# A nanobody against a HigA family antidote protein

An aspartate on a helix near the N terminus marks this site on the target, a bacterial HigA family addiction module antidote protein. All structures here are models, and the effects on binding are computed estimates that have not been tested experimentally.

Target sequence: MERRPVHPGSVFLEDVMKPLNLSVTDAARMLGVSRKTLSEFVNEKASLSPEMALRISKATNTSAESWLNMQLKLTIWNARQHEPDNVIPFPLAV

Starting nanobody: QVQLVETGGGLVQPGGSLRLSCTASGFTISKKLGTWYRQAPGKQRELVAVIYNDGSRTNYTDSVRGRFTISRDNTKNMVYLQMNSLKPEDTAVYYCNVALLGSWGQGTQVTVSS

Modelled complex:
């Protein structure tokens, strides 16, 4: 049984913003996004977009893809909580 | 003085295993996420694994999922990364927690030779 994966926004808050003593306001300005956009991300109200991953990558010199891979796992986990049950398999070659 | 020290790296063959340790000093990690990053030569540092402060939730980058397990022992102020089924592409310097104040710790080298 898989528990809900850690949201990348929590990682950004705890590993980047807090150690650097960056407020949401200052970090948002430096990332070039609105305070609301960053607040929703770090409070797990919004998913990591590719655009935000690129901004984080430039700001921290970390791989944008590594952040997005964590978001992908969370996104699939969320979808699996309401997994569709009305899908007919395609007749694929064996 | 806040410090994280990584140990446990080494040279292993493909398919082998290593366990990395991260020892925290100068602060208590029981209120913080545990994280591991890695940096291969010529590449950007990448986020590899994360664990909540109470150990209840984890996440992993796709390339290590199912092979690596992050864990923590808050009574010892430590975070671990168990690495199984190692591949040459896992060769990197591994860092626990990111100090983004313009410096990283020394990390611990993992080399998987083919």

Residues are numbered sequentially along each chain, without an antibody numbering scheme. The aspartate, target D15, initially accepted hydrogen bonds from binder T35 and Y37. The nanobody's CDR2 lay along the target's R3–V6 loop, CDR3 reached target V16, P19 and L20, and the framework met the target between S57 and K73. Each variant was built on the baseline, the best design up to that point, and compared with it.

## 1. L33Y+T35R+V50L

For the L33Y+T35R+V50L variant, predicted binding deteriorated sharply. In the baseline, binder L33 lay against target S10, V11 and E14, T35 bonded to target D15, and V50 touched target V6, V11 and M70. The variant had no reliable pose. Enlarging three side chains at once may have crowded this patch.

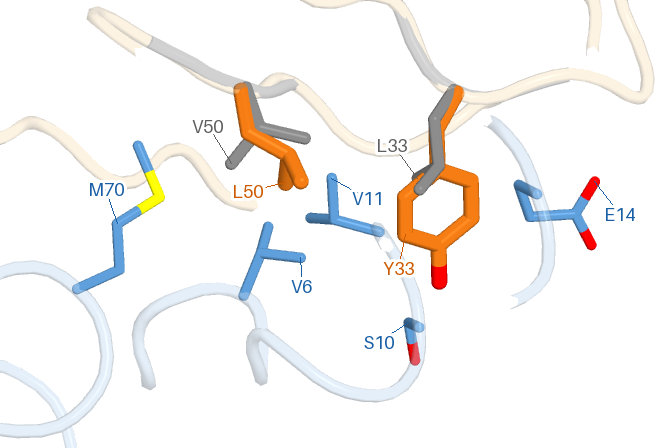
L33Y and V50L, overlaid on the earlier pose near target V6, V11 and M70, with old side chains gray, new ones orange and target residues blue. The close-ups each come from a single predicted structure, whose polar contacts are dashed; the text follows the consensus of the predictions, so the two can differ.

## 2. L33Y+L101V+G102D

For L33Y+L101V+G102D, expected binding was far weaker than the baseline's. Besides changing CDR1, it shortened binder L101, which had covered target P19 and L20, and put a charge at G102, which had no stable contact. No dependable complex emerged, so the cause remained unclear.

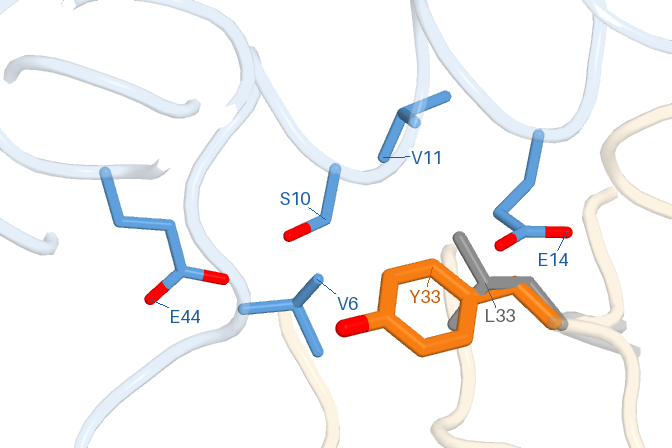
L33Y, overlaid on the earlier pose near target S10, V11 and E14.

## 3. T35Y+T58F+N97R

The T35Y+T58F+N97R variant's predicted affinity decreased steeply. Binder T35 had bonded to target D15, N97 had grazed it, and T58 had paired backbones with target V6. Arginine can complement an aspartate, but the variant could not be placed with confidence, perhaps because two large side chains were competing for room beside it.

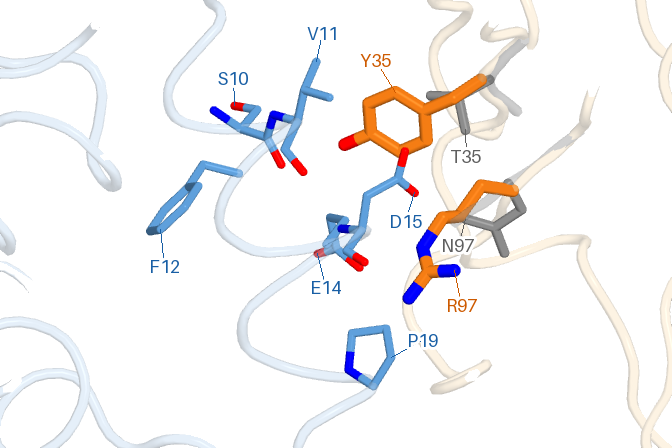
T35Y and N97R, overlaid on the earlier pose around target D15.

## 4. Y52N+L100G

In the modeled complex, Y52N+L100G was an affinity-enhancing change, and it became the baseline. Binder Y52 had rested on target V6, which asparagine only brushed. Binder L100 had met target V16 and L20, whereas glycine skimmed E14, D15 and P19. Binder T35 also lost its packing against target D15. These thinner contacts did not explain the gain, though glycine may have let CDR3 settle differently.

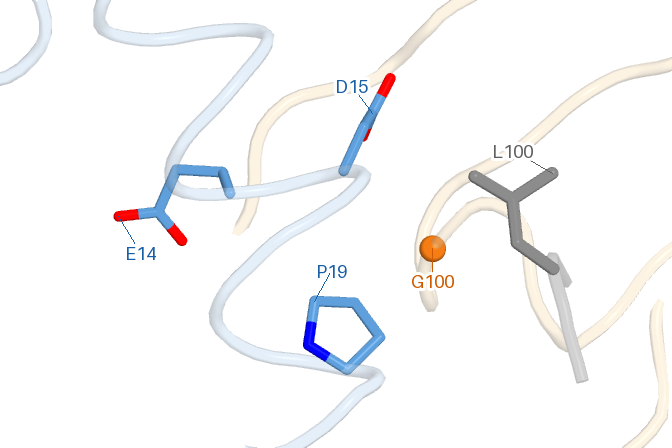
L100G near target E14, D15 and P19, with the old binder overlaid on the new pose.

## 5. N59M+A99K

Here N59M+A99K lowered predicted binding drastically. Binder N59, in CDR2, had nestled against target P5, V6 and M70 and hydrogen-bonded to the backbone of the latter two, while A99 had no regular partner. The variant's pose was uncertain. Methionine cannot reproduce those amide bonds, a plausible but unisolated cause.

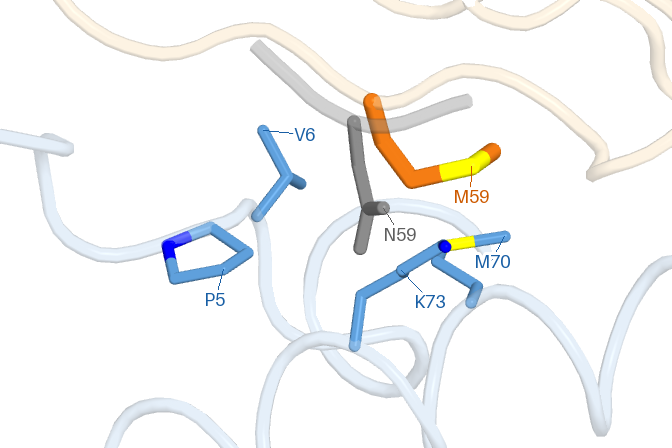
N59M beside target P5, V6, M70 and K73.

## 6. T35S+V50T+L101M

My read on T35S+V50T+L101M was a large predicted loss in affinity. Binder S35 kept the hydrogen bond to target D15, and M101 added a faint touch on target P19. Binder T50 still met target V6 and V11 but lost M70. A hydroxyl may suit that hydrophobic patch poorly, although these small contact changes hardly accounted for the size of the drop.

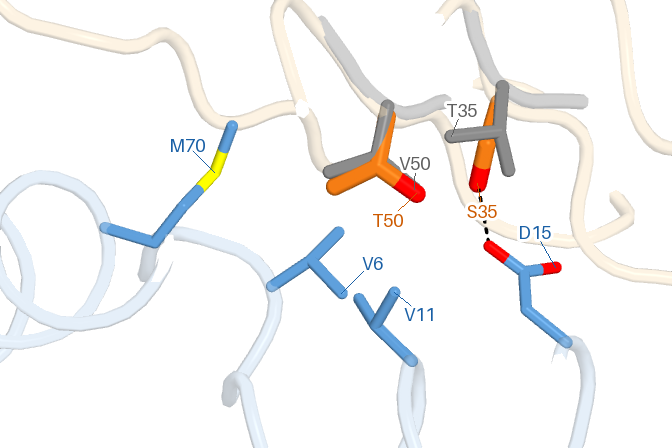
V50T and T35S with target V6, V11, D15 and M70.

## 7. T58L+A99V

For the T58L+A99V variant, predicted binding persisted essentially unchanged, and the baseline stayed. Binder L58 retained the backbone bond to target V6 and added contact with R3, while V99, like alanine, found no lasting partner. A main-chain bond needs no particular side chain, which probably explained the tolerance at position 58.

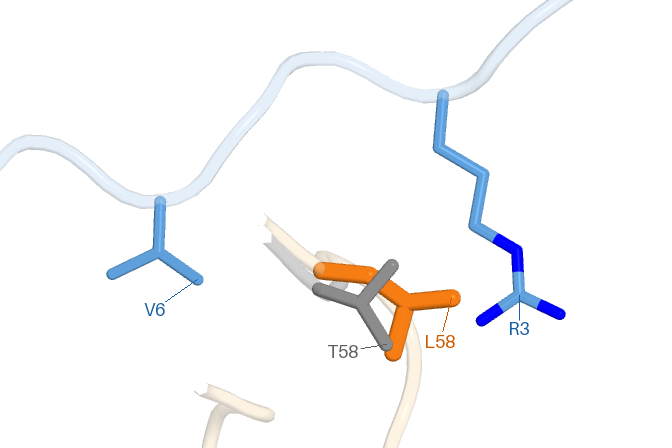
T58L beside target R3 and V6.

## 8. N97P+G100L+L101S

For N97P+G100L+L101S, expected binding was stronger than the baseline's, and all three edits were carried forward. Leucine returned to binder position 100 in a new arrangement, pairing backbones with target D15 and lying against D15, V16 and T60. Binder P97 gave up a marginal contact with target D15, and S101 grazed target L20.

Elsewhere, binder K32 gained a salt bridge to target D15, T35 regained its packing there, and A99 reached target P19. Proline restricts a backbone and may have helped reposition CDR3, but the credit belonged to the combination.

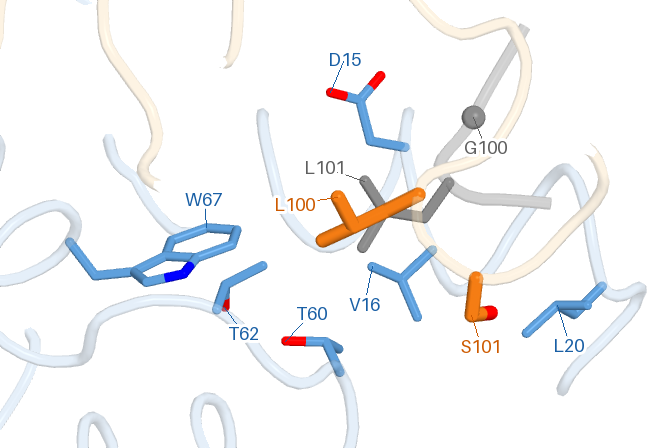
G100L and L101S near target D15, V16, L20 and T60, with the old binder overlaid on the new pose.

## 9. L33R+T35Y+R57Y

The L33R+T35Y+R57Y variant's computed affinity decreased. Binder R33 formed a salt bridge with target D15 and Y35 bonded to it, but binder Y37 lost its own bond to that aspartate. Binder Y57 removed a like-charge approach to target R4, yet gave up arginine's bonds to the backbone of target R4 and P5. The new contacts seemed to displace established ones more than add to them.

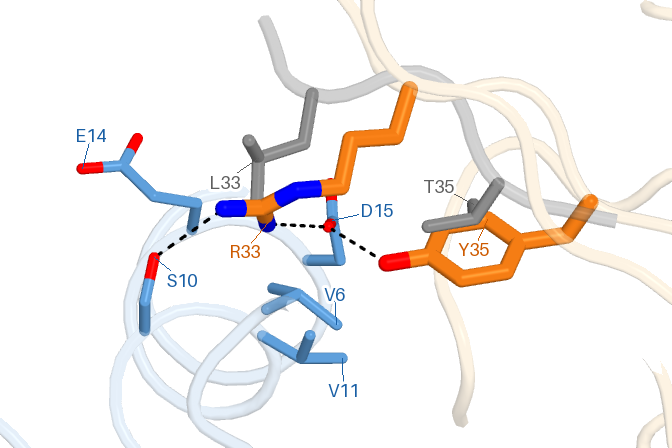
L33R and T35Y near target S10, V11 and D15.

## 10. A99F+L100R

In the model, A99F+L100R was an affinity-neutral change, and it was not kept. Binder F99 took over the backbone bond to target D15 and spread across V16, L20, T60 and T62, while R100 only skimmed target L20. The loop apparently shifted by one residue, suggesting that having a hydrophobic group in this spot mattered more than which position supplied it.

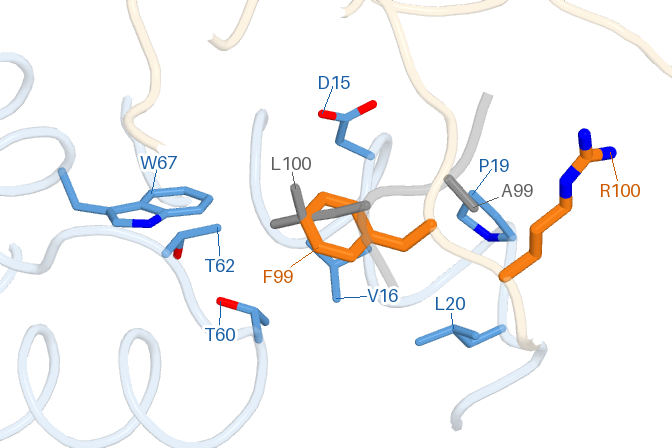
A99F and L100R near target D15, V16, L20 and T60.

## 11. L33A+R57L

Here L33A+R57L lowered predicted binding severely. Alanine removed most of the binder side chain that had covered target S10, V11 and E14, and leucine could not make R57's hydrogen bonds to the target backbone at R4 and P5. With no trustworthy pose, either loss could have been responsible.

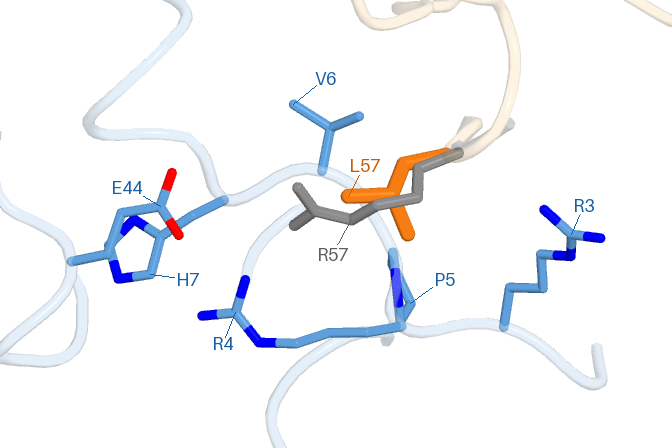
R57L, overlaid on the earlier pose beside target R4, P5 and V6.

## 12. V98Y

My read on V98Y was a predicted gain in affinity, and it became the baseline. Binder V98 had only brushed target E14, D15 and P19, whereas tyrosine settled against P19. Aromatic rings stack well on proline, a likely reason for this single edit's benefit. Three other binder residues also gained contacts: K32 with the backbone of target E14, Y37 with target T62, and Q44 with target S57.

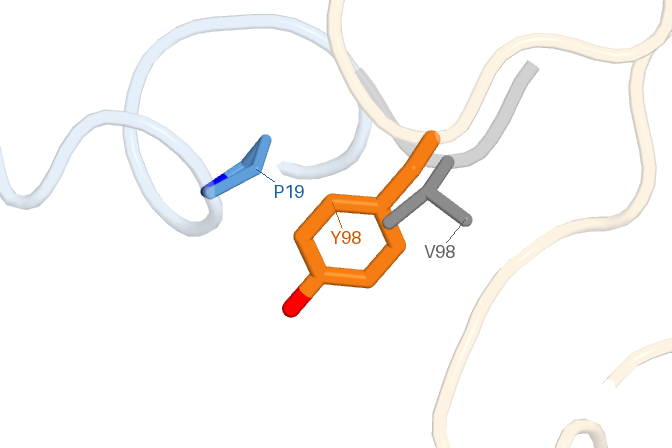
V98Y against target P19.

## 13. A99K

For the A99K variant, modeled binding held about level, leaving the baseline in place. Binder A99 had touched target P19 and L20, and lysine kept only P19, with no salt bridge. This tolerance pointed toward N59M as the problem in variant 5, though the baseline had changed since then.

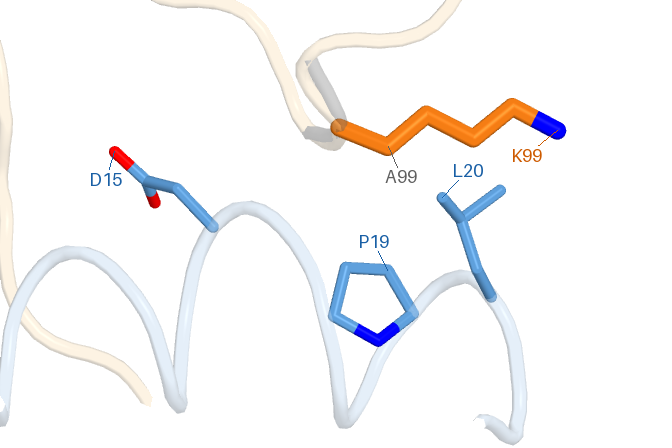
A99K near target D15, P19 and L20.

## 14. L33Y

For L33Y, expected binding was on par with the baseline's, so leucine stayed. Tyrosine kept the contacts with target S10 and E14, including the backbone hydrogen bond to E14, and traded V11 for V6. There was evidently room for a ring here, so the accompanying edits, or the earlier baseline, may have been behind the losses in variants 1 and 2.

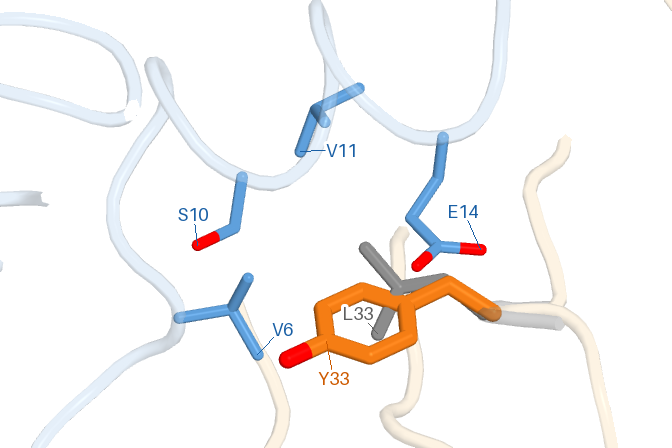
L33Y beside target V6, S10, V11 and E14.

## 15. N59Y+L100M

The N59Y+L100M variant's predicted affinity fell a long way. Binder M100 preserved all of leucine's contacts and added target T62. Binder Y59, however, left target P5 and V6 for N69, M70 and K73, losing both hydrogen bonds to the target backbone. Binder K32 and L33 also lost their bonds to target E14. Position 59 was the likelier culprit.

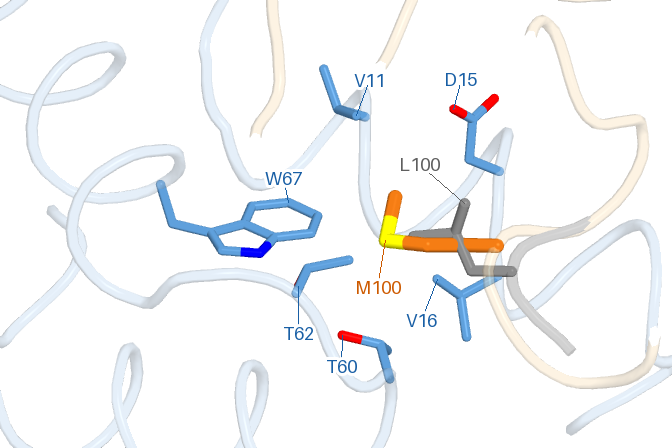
L100M among target D15, V16, T60, T62 and W67.

## 16. K31Y+T35Y

By prediction, K31Y+T35Y was a strongly affinity-reducing change. Binder K31 had been peripheral, just reaching target E14, whereas T35 sat against target D15 and bonded to it. No convincing pose was found. Every variant with a large residue at position 35 had fared worse, suggesting limited room, though none tested it alone.

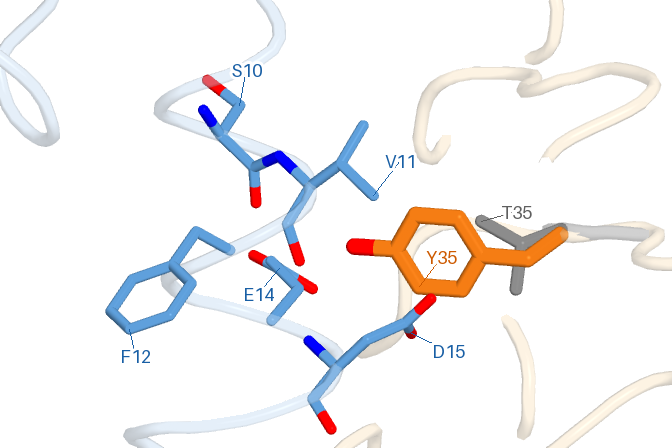
T35Y, overlaid on the earlier pose near target V11 and D15.

## 17. K32T+N59V+P97V

Here K32T+N59V+P97V lowered computed binding greatly. Binder T32 lost lysine's salt bridge to target D15 and its bond to the backbone of E14. Binder V59 still touched target P5 and M70 but made neither of asparagine's hydrogen bonds, and binder T58 lost its backbone pairing with target V6. Position 97 stayed marginal. Two polar anchors had gone together, and both probably contributed.

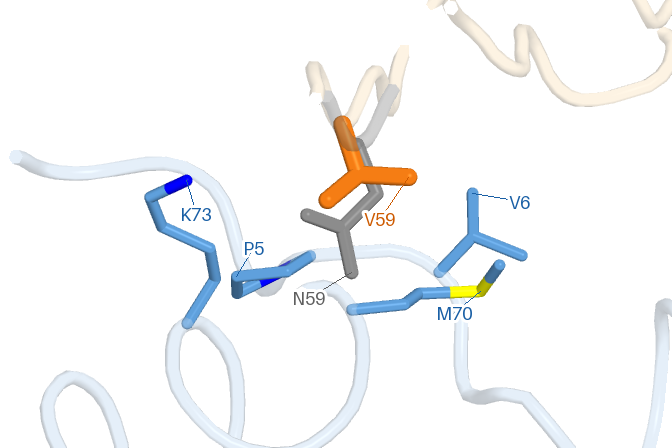
N59V near target P5, V6, M70 and K73.

## 18. K32R

My read on K32R was no real difference in predicted affinity, and it was not adopted. Arginine reproduced lysine's salt bridge with target D15 and its bond to the backbone of E14, so either long cation seemed adequate. Binder D62 lost its salt bridge to target K73 without an evident net cost.

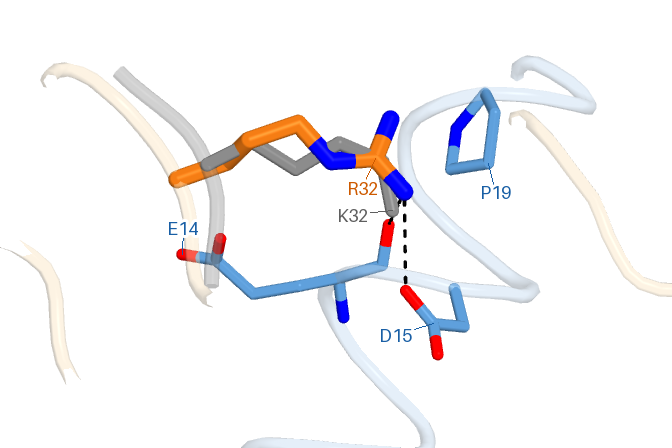
K32R near target E14, D15 and P19.

## 19. K31H+L100Y+S101F

For the K31H+L100Y+S101F variant, predicted binding deteriorated. Binder H31 remained peripheral. Binder Y100 kept the backbone bond to target D15 and gained one to the backbone of T60, but lost W67, while F101 covered target V16, L20 and T60. Binder L33 lost its bond to target E14, and Y37 its contact with target T62. Two adjacent rings may have disturbed the wider fit.

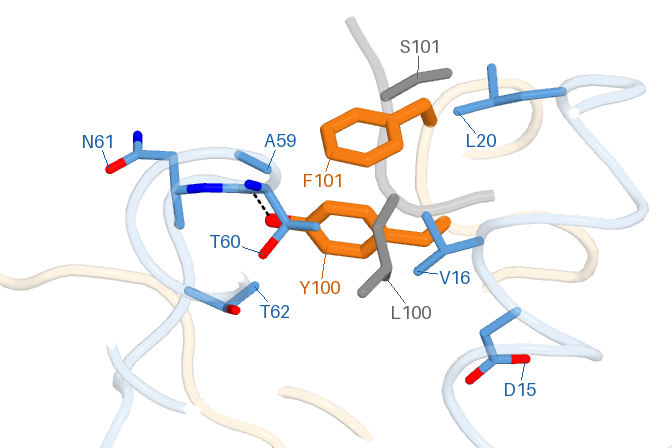
L100Y and S101F near target D15, V16, L20 and T60.

## What this target wants

The best design was variant 12, which differed from the start by Y52N+N97P+V98Y+L101S. It had a confidently modeled interface and was predicted to bind far better than the starting nanobody.

Final nanobody: QVQLVETGGGLVQPGGSLRLSCTASGFTISKKLGTWYRQAPGKQRELVAVINNDGSRTNYTDSVRGRFTISRDNTKNMVYLQMNSLKPEDTAVYYCPYALSGSWGQGTQVTVSS

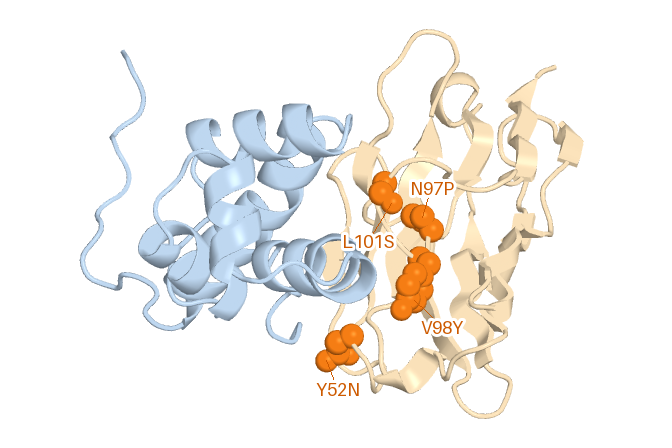
The final complex, with the target pale blue, the binder pale orange and side chains that differ from the start as orange spheres.

The predictions favored surrounding target D15 with complementary binder groups: lysine or arginine at 32, a compact threonine at 35, the hydroxyl of Y37 and the backbone of residue 100. In CDR3 they favored a hydrophobic side chain, here L100, against target V16, T60 and W67, and a tyrosine at 98 against target P19, the only gain traced to a single edit.

They also favored keeping binder N59, whose amide bonded to the backbone of target V6 and M70, along with valine at 50 and leucine or tyrosine at 33. The framework contacts from binder Q44, R45 and L47 persisted in the final model but were never tested by edits. Binder positions 58 and 99 tolerated the substitutions in the neutral variants.

The things to avoid, inferred from combined edits, were bulk at binder position 35, replacing N59 or R57, removing the charge at 32, and paired aromatics at 100 and 101.